# Side-chain swaps in a minibinder against a Corynebacterium diphtheriae Fido protein

The target is a Fido domain-containing protein from Corynebacterium diphtheriae, and the sequence used may represent one domain of it.

Target sequence: MSGNSGASPQDMVKKLVYLSCTLNQKCGQRTGPHREPEPFLGFSVRDRSGLEGAIASVFQSSFDVLLYPTIYDQAAALLFKLANGHYFQDGNKRTAFHLCLAYLRANNVHVSPPRSDDVITLLQTTVSRSGSQENGIAFVRQKLLDWTVD

Starting 68-residue minibinder: MELIKREKWHDKETGKELTADVYKDGDNYVIRFYDGDEFILELRATTEKEAFAFAKMVILVYALEDLE

Folding the sequences together gives this model.
């Protein structure tokens, strides 16, 4: 009966995949300055299995220790992986940013980030500046910490 | 099922109102989302923490109109 929702990490991944697609769709609707009918970018998931794999990797563990142990680690991994993985036809960075914010806020982490355009610009240079995925995630994590408000 | 938490969001300018009702159903949790009186989706969770987090996440996602 509840088998599809029984495994906690797998169930979490499916919900985050759903929300990322919903956010991508909403981001596409927001690109029009007059709110006129526009193609929904969320209907253009380019690589669904890659998206699911990327999100699943955020909650991966080794020897019963989470690879991304804190909410900040997980949020940074979500943001970096989705921003750079090209799982959507368009709006990848914006989608990743809003999923990251929602994840933080839902887990009671309150951030006051710059405007999304400034964050997207920052993300565009993260891979070249860091030299590796894990360095890029660490850079993003530090930015989320810098934006945190008490 | 027993309602254990209700998350609400309200836009004063448009009157838009979003609700997430979290129910405990045996060993599982059910989250139902509404826009006004209109049901929009249902999610399931196996822990209370997950259910509350997703209730907040969906509300935040559906409340987004313009982030800039």
């Amino acid at each position: 009966m509840s088998g599809n929702s029984g495994a906690s990490p797998q169930d979490m991944v499916k919900k985050l995949v759903y929300l990322s697609c919903t956010l991508n769709q909403k981001c596409g609707q927001r690109t029009g300055p007059h709110r006129e009918p526009e193609p929904f970018l969320g209907f253009s998931v380019r690589d669904r299995s890659g998206l699911e794999g990327a999100i699943a990797s955020v909650f991966q563990s080794s020897f019963d220790v989470l690879l991304y142990p804190t909410i900040y680690d997980q949020a940074a991994a979500l943001l970096f992986k989705l921003a750079n993985g090209h799982y959507f036809q368009d709006g990848n960075k914006r989608t990743a940013f809003h999923l990251c914010l929602a994840y933080l806020r839902a887990n009671n982490v309150h951030v006051s980030p710059p405007r999304s355009d400034d964050v997207i610009t920052l993300l565009q240079t993260t891979v070249s500046r860091s030299g590796s995925q894990e360095n890029g995630i660490a850079f993003v994590r530090q930015k989320l910490l810098d934006w945190t408000v008490d | 099922m027993e309602l254990i938490k209700r998350e609400k969001w309200h836009d004063k300018e448009t009157g838009k109102e979003l609700t997430a009702d979290v129910y405990k159903d045996g060993d599982n949790y059910v989250i139902r989302f509404y826009d006004g009186d209109e049901f929009i989706l249902e999610l399931r969770a196996t822990t209370e923490k997950e259910a509350f987090a997703f209730a907040k996440m969906v509300i935040l996602v559906y409340a987004l109109e313009d982030l800039e």

The site is mostly helical. It includes the target's nonpolar M12, L16, L19, L23 and A102, bordered by residues such as K15, Y18, K26 and R105. The starting binder met it with helix 1, strand 4 and a C-terminal tail.

All structures and effects described here came from computation, and none was measured. Swaps always refer to the binder, and each variant was built on and compared with the current lead, initially the starting design.

## F54→M, L67→M and E68→W

Predicted binding was reduced, and the complex could not be modelled reliably. The binder's F54 had rested against the target's M12, K15, L16 and L19, a patch that may suit a flat ring better than flexible methionine. In the tail, L67 had touched target R30 and H98, while E68 lay near the like-charged target D117. Any benefit from removing that charge did not rescue the combination.

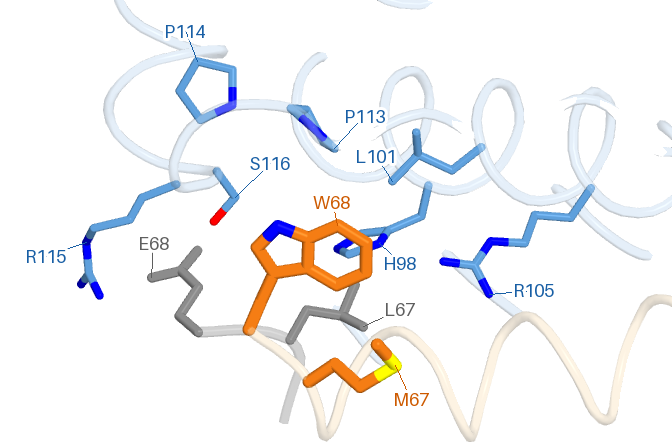
E68→W and L67→M near target H98, R105 and P114, with old side chains gray, new ones orange and target residues blue. Each close-up shows one of several predicted models, with close polar atoms joined by dashes; the description keeps to bonds found in a majority of the models.

## K56→H and D66→G

The modelled interaction got weaker, leaving the binder's placement uncertain. Its K56 had lain against target A106 and hydrogen-bonded to N108, and its D66 had formed a salt bridge with target R30. Histidine has less reach than lysine and glycine has no side chain, so either link may have suffered.

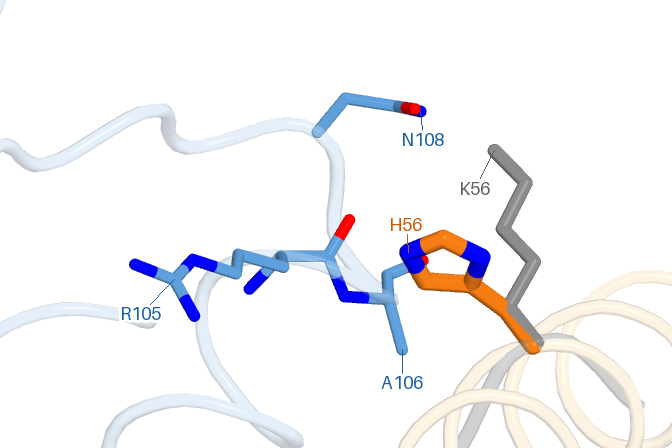
K56→H beside target R105, A106 and N108, with the variant laid onto the earlier pose.

## N28→K and E50→K

This pair underperformed in silico and gave no dependable pose. Binder N28, on strand 3, had no lasting target contact. Binder E50 had been close to the target's acidic D11 but also paired with its K15, so reversing the charge may have traded one repulsion for another.

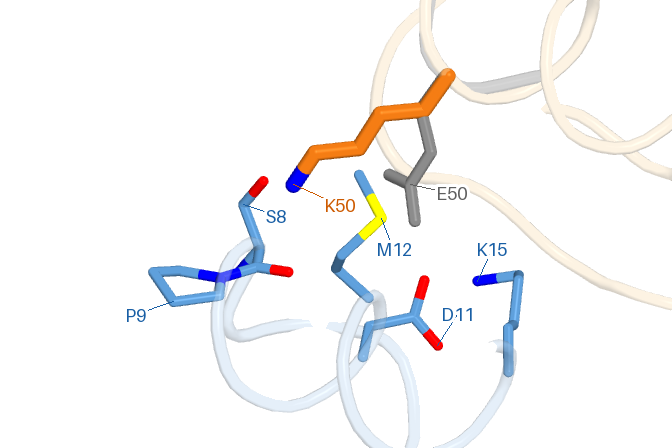
E50→K near target D11, M12 and K15, overlaid on the earlier pose.

## L41→Y and L67→M

Predicted affinity was lower, with no trustworthy arrangement of the chains. On strand 4, the binder's L41 had leaned on target Y18, where a second aromatic ring may have been too bulky. L67→M again altered the residue against target R30 and H98, but its own effect remained unknown.

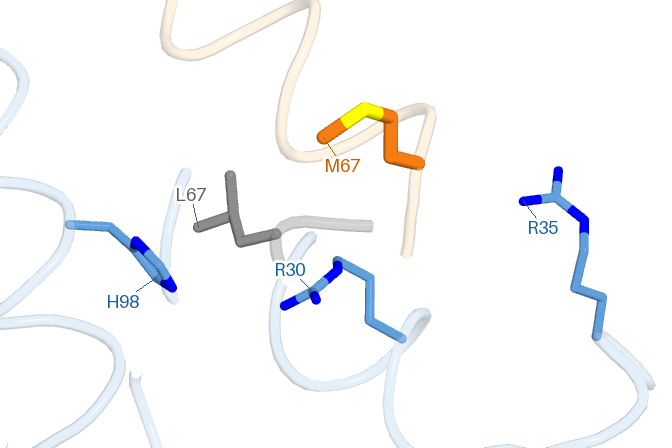
L67→M near target R30, R35 and H98, superimposed on the earlier pose.

## T46→F and F54→L

These swaps were expected to reduce affinity, and the binding mode was unresolved. The binder's loop residue T46 had touched target G6, where phenylalanine would add considerable bulk. Leucine kept position 54 nonpolar but may have covered less of the target patch from M12 to L19.

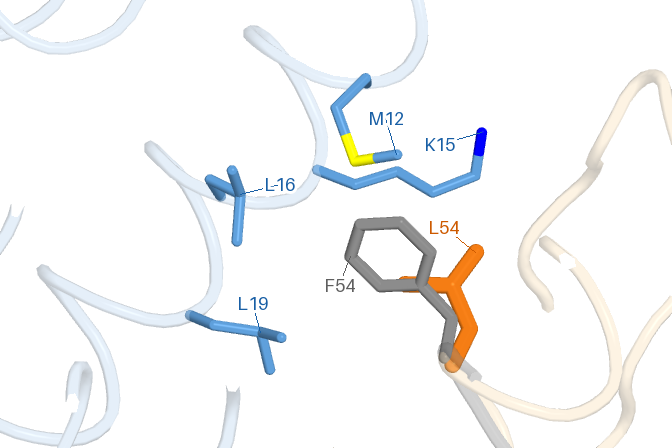
F54→L among target M12, K15, L16 and L19, placed on the earlier pose.

## L60→N and L64→G

The variant underperformed in silico, without a convincing docked structure. Binder L60 had packed against target R105, while L64 touched target H98 and made a backbone hydrogen bond to K26. Both swaps removed nonpolar surface, and glycine may also have loosened the backbone that made the bond.

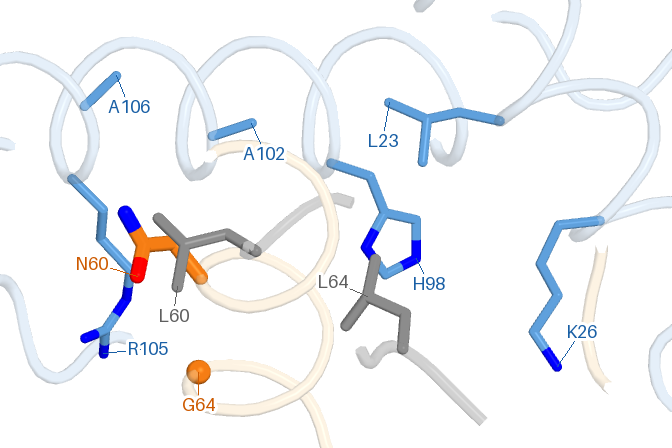
L60→N and L64→G near target K26, H98, A102 and R105.

## N28→Q, V61→Q and L64→N

Predicted binding was reduced and the pose became uncertain. With binder N28 away from the interface, the other swaps were likelier causes. V61 had nestled against target L19, T22 and L23, and L64 against H98. Amides are costly to bury in such places without hydrogen-bond partners.

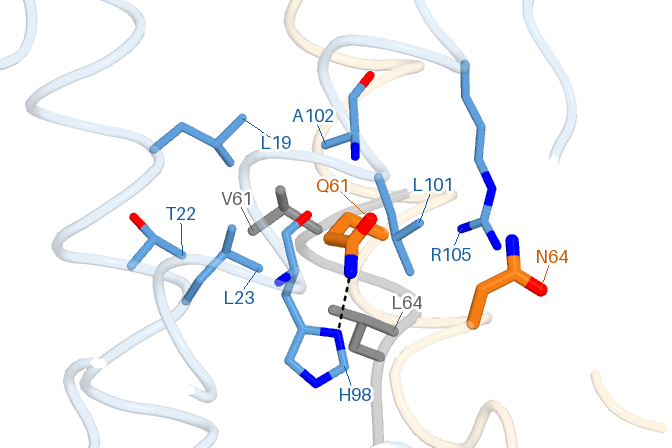
V61→Q and L64→N near target L19, T22, L23 and H98.

## R44→A, V61→Y and E65→P

The modelled interaction weakened, and no reliable complex emerged. Binder R44 had bonded to target K15 through its backbone, which alanine could in principle still do. Tyrosine may have overfilled the space V61 occupied beside target L19, T22 and L23. Proline removed the acid that had paired with target R35 and would constrain the tail.

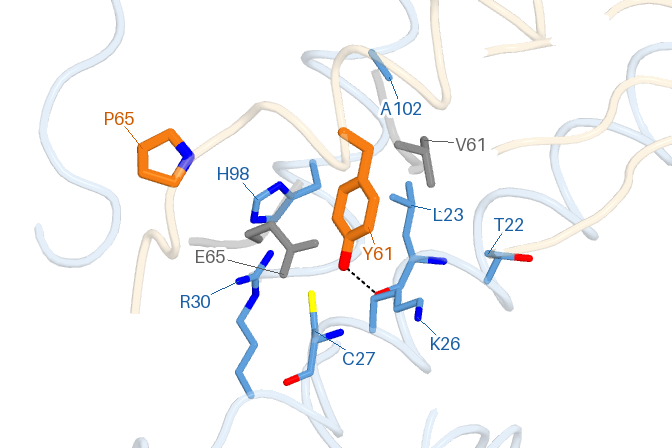
V61→Y and E65→P near target T22, L23, K26 and R30.

## Y62→R, L64→H and L67→D

Affinity was predicted to be lower, with the binder's position left in doubt. Its Y62 had hydrogen-bonded to target Y18 and rested on T22, and its L64 and L67 had both touched target H98. Charged or polar replacements probably made poorer packing partners.

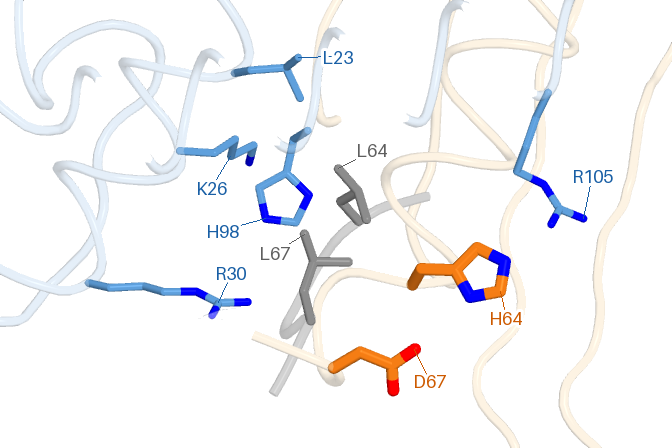
L67→D and L64→H near target K26, R30 and H98.

## R44→Q and M57→Y

This combination was expected to reduce affinity and yielded no credible pose. Binder M57 had fitted among target L16, L19, A102, Y103 and A106, bridging two helical segments. A rigid tyrosine may not fit where methionine can bend. The backbone bond from R44 to target K15 offered no clear explanation for a side-chain effect.

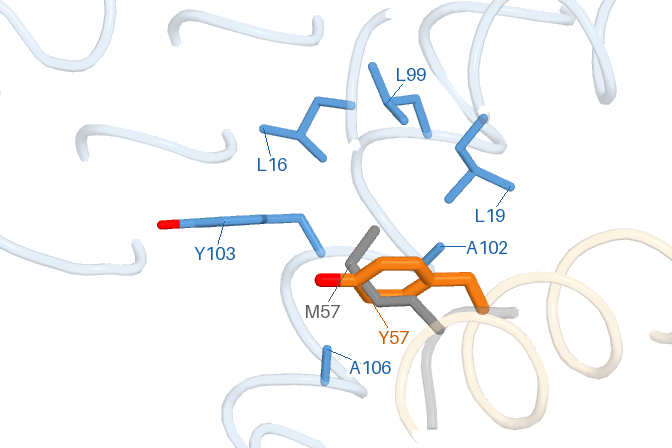
M57→Y among target L16, L19, A102, Y103 and A106.

## A53→S and F54→E

Predicted binding was reduced, and the docking was unreliable. Binder A53 had only grazed target A106, so serine had little contact to disturb. Glutamate at 54 was the likelier problem because, despite the nearby target K15, it would bring a charge against M12, L16 and L19.

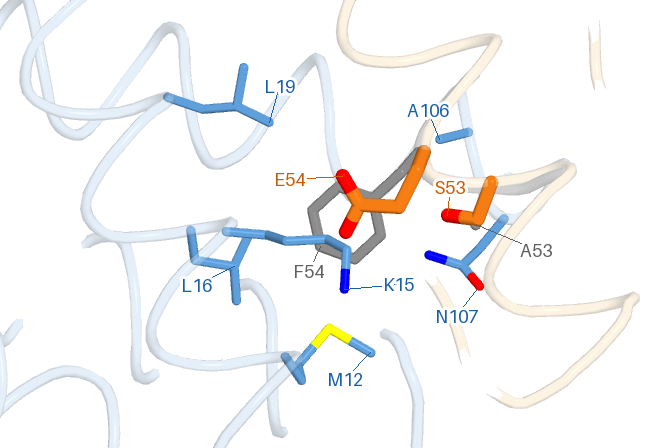
F54→E and A53→S near target M12, L16, L19 and A106, laid onto the earlier pose.

## A45→L and A53→L

Predicted binding was greatly improved, and this variant became the current lead. The binder's alanines had scarcely reached the target, A45 from strand 4 toward K15 and A53 from helix 1 toward A106. Both leucines packed against those residues, suggesting that they filled spare room at the interface. The gain came despite the loss of the salt bridge between binder E50 and target K15, and neither leucine was tested alone.

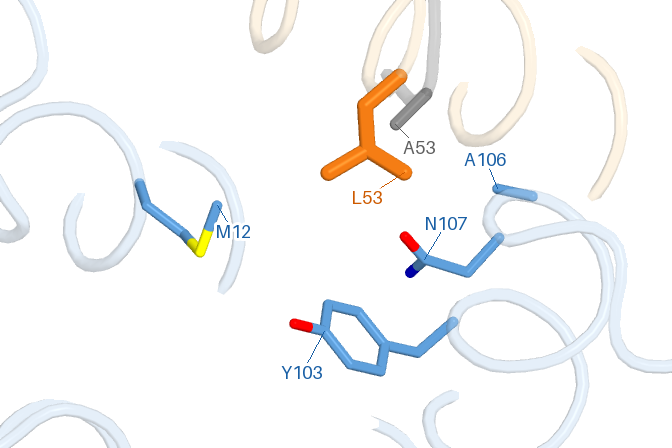
A53→L near target M12, Y103, A106 and N107.

## L53→I, F54→Y and L64→F

The modelled interaction got much weaker, with no well-defined pose, although all the swaps were fairly conservative. Isoleucine branches closer to the helix backbone than the leucine that touched target A106. Tyrosine added a hydroxyl at the largely nonpolar M12, L16 and L19 patch of the target, and phenylalanine added bulk near its H98. Any of these could have spoiled a close fit.

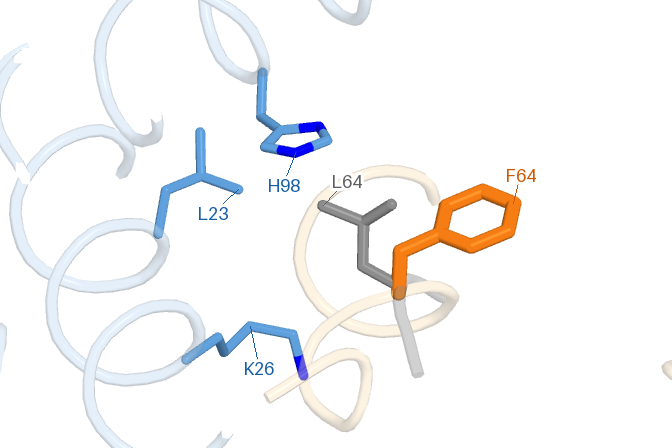
L64→F beside target L23, K26 and H98, overlaid on the earlier pose.

## L41→Q, E50→K and D66→I

Predicted affinity was far lower, and the binder adopted a different pose. Its position 41 left target Y18, with the glutamine instead touching G6 and hydrogen-bonding to the backbone of A7. Binder E50 had brushed target A7, S8 and M12, and D66 had rested on R30, but neither replacement held a steady contact. The new hydrogen bond thus belonged to a less favorable arrangement.

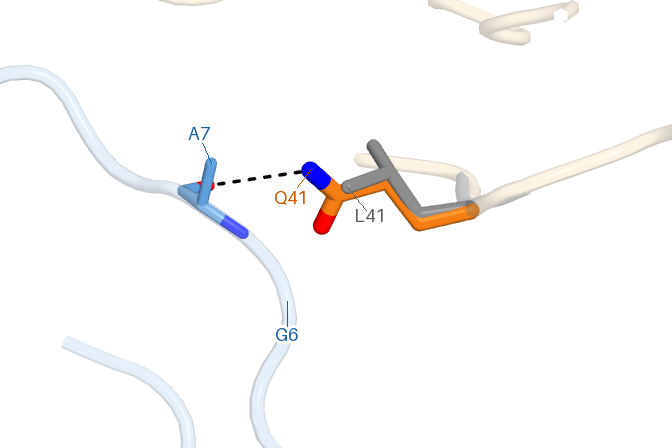
L41→Q near target G6 and A7, with the old binder laid onto the new pose.

## L41→V, L43→M and D66→N

This variant outperformed the current lead in silico and replaced it, retaining both added leucines. Binder V41 kept the contact with target Y18. Where L43 had touched only target K15, methionine also reached Y18 and L19, plausibly because its chain is longer and unbranched. In the tail, position 66 moved from target R30 to T31, against which the asparagine packed and formed a hydrogen bond.

Elsewhere, binder L45 gained contact with target D11 and V58 regained contact with target L19, although binder K16 came near the like-charged target K26. No single swap could be credited.

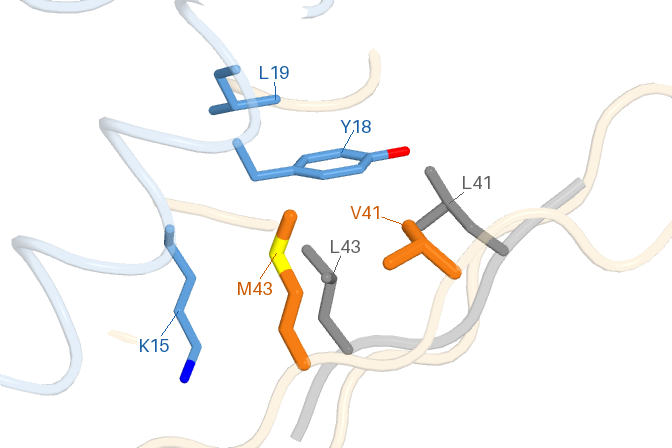
L43→M and L41→V against target K15, Y18 and L19.

## V41→L, M57→D and E68→R

Predicted binding was sharply reduced, and the binder could not be placed with confidence. Leucine at 41 had been compatible with target Y18 before, and arginine at 68 might have suited target D117. Suspicion therefore fell on aspartate at 57, which put a short, charged group into the nonpolar pocket around target L16, L19 and A102.

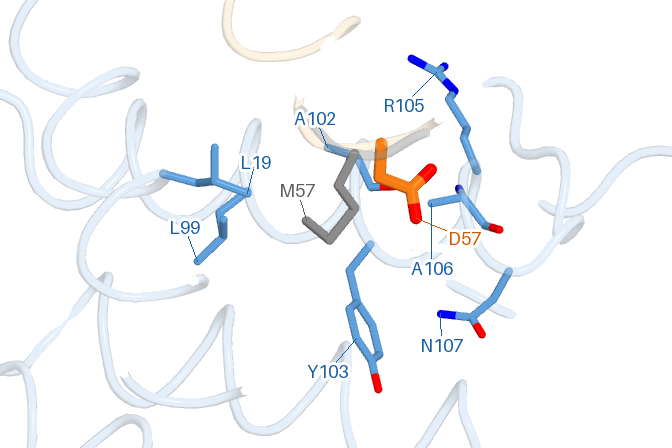
M57→D near target L19, A102, Y103 and A106, superimposed on the earlier pose.

## E50→Y, K56→G and Y62→K

These swaps were expected to reduce affinity substantially, and no dependable pose remained. In the current lead, binder E50 hydrogen-bonded to target S8 and touched M12, K56 bonded to target N108, and Y62 bonded to target Y18. All those side chains were replaced, and glycine may also have destabilized helix 1.

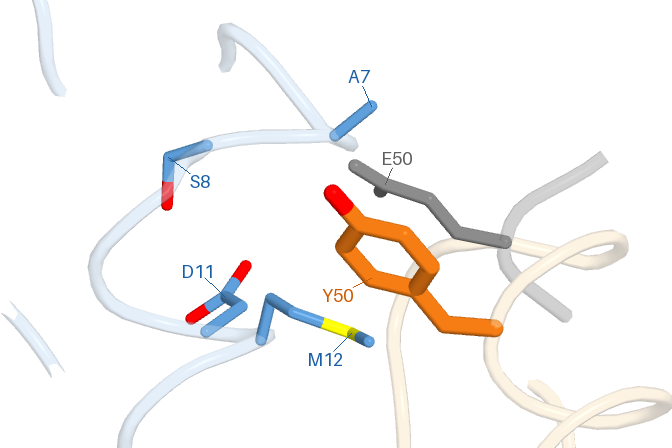
E50→Y near target A7, S8, D11 and M12.

## R44→M and F54→Y

The variant underperformed badly in silico and docked differently. Binder position 44 lost its backbone bond to target K15 and made no lasting contact. Y54 lay against target S5, away from the M12, K15, L16 and L19 patch that phenylalanine had covered. As with the earlier tyrosine variant, an unwelcome hydroxyl was a plausible cause, though it was never isolated.

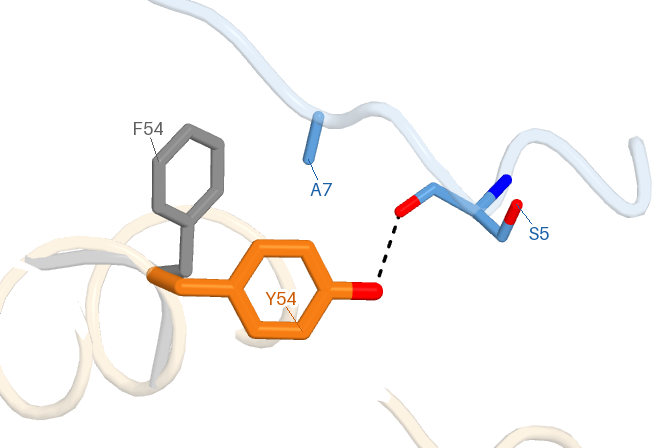
F54→Y near target S5 and A7, with the old binder placed on the new pose.

## M43→I and E50→T

Predicted affinity was lower. Binder I43 touched target K15 but missed the Y18 and L19 that methionine had reached, and V41 lost Y18 as well. T50 bonded to the backbone of target S8 and packed against D11, giving up glutamate's contact with M12. Binder T46 gained packing and hydrogen bonds with target D11, and binder K16 moved away from target K26. These changes apparently did not offset the lost nonpolar packing.

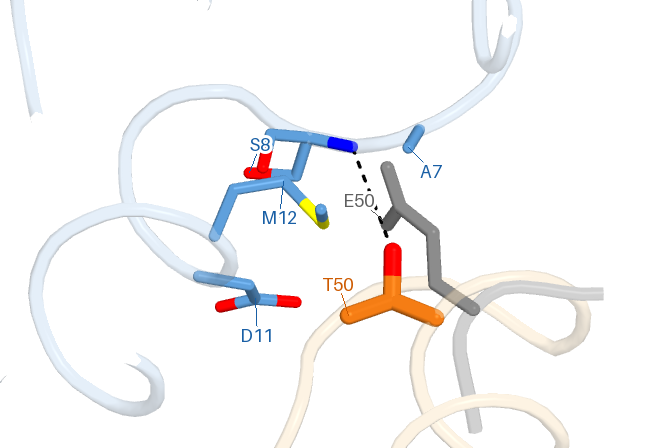
E50→T near target A7, S8, D11 and M12.

## The resulting design

The best design overall carried L41→V, L43→M, A45→L, A53→L and D66→N. Its predicted binding was far better than that of the start, and its interface was modelled with confidence.

Final sequence: MELIKREKWHDKETGKELTADVYKDGDNYVIRFYDGDEFIVEMRLTTEKEAFLFAKMVILVYALENLE

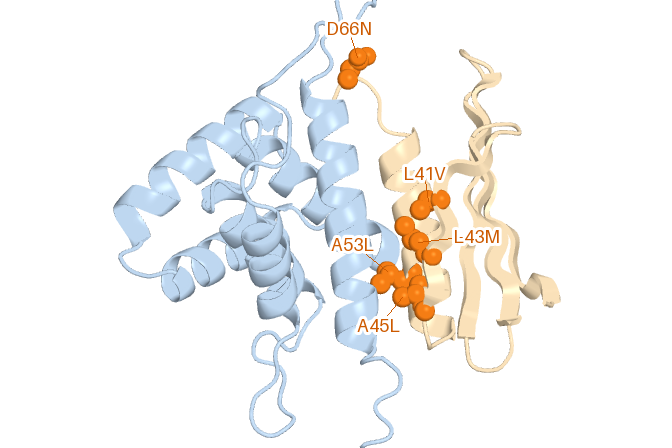
The whole final complex, with the target pale blue, the binder pale orange and side chains that differ from the start as orange spheres.

## What the predictions favor

Since swaps always came in groups, preferences at single positions are inferences. The predictions favored a nonpolar face on binder helix 1: phenylalanine at 54 against target M12, L16 and L19, flexible methionine at 57 between L19 and Y103, and compact valine at 61 against L19, T22 and L23. Binder L60, L64 and L67 extended that packing toward target R105 and H98.

The largest predicted gain came with leucines at binder positions 45 and 53, where alanines had fallen short of target K15 and A106. Methionine at 43, reaching target Y18 and L19, was favored together with a small aliphatic residue at 41. Around the edge, the best model had hydrogen bonds from binder E50, K56, Y62 and N66 to target S8, N108, Y18 and T31, respectively, and from the backbones of R44 and L64 to target K15 and K26.

The predictions argue against charged or polar groups in the nonpolar center, aromatic bulk at binder positions 57 or 61, and replacing F54 even with tyrosine. They also caution against gaining peripheral hydrogen bonds at the expense of packing on target Y18 and L19.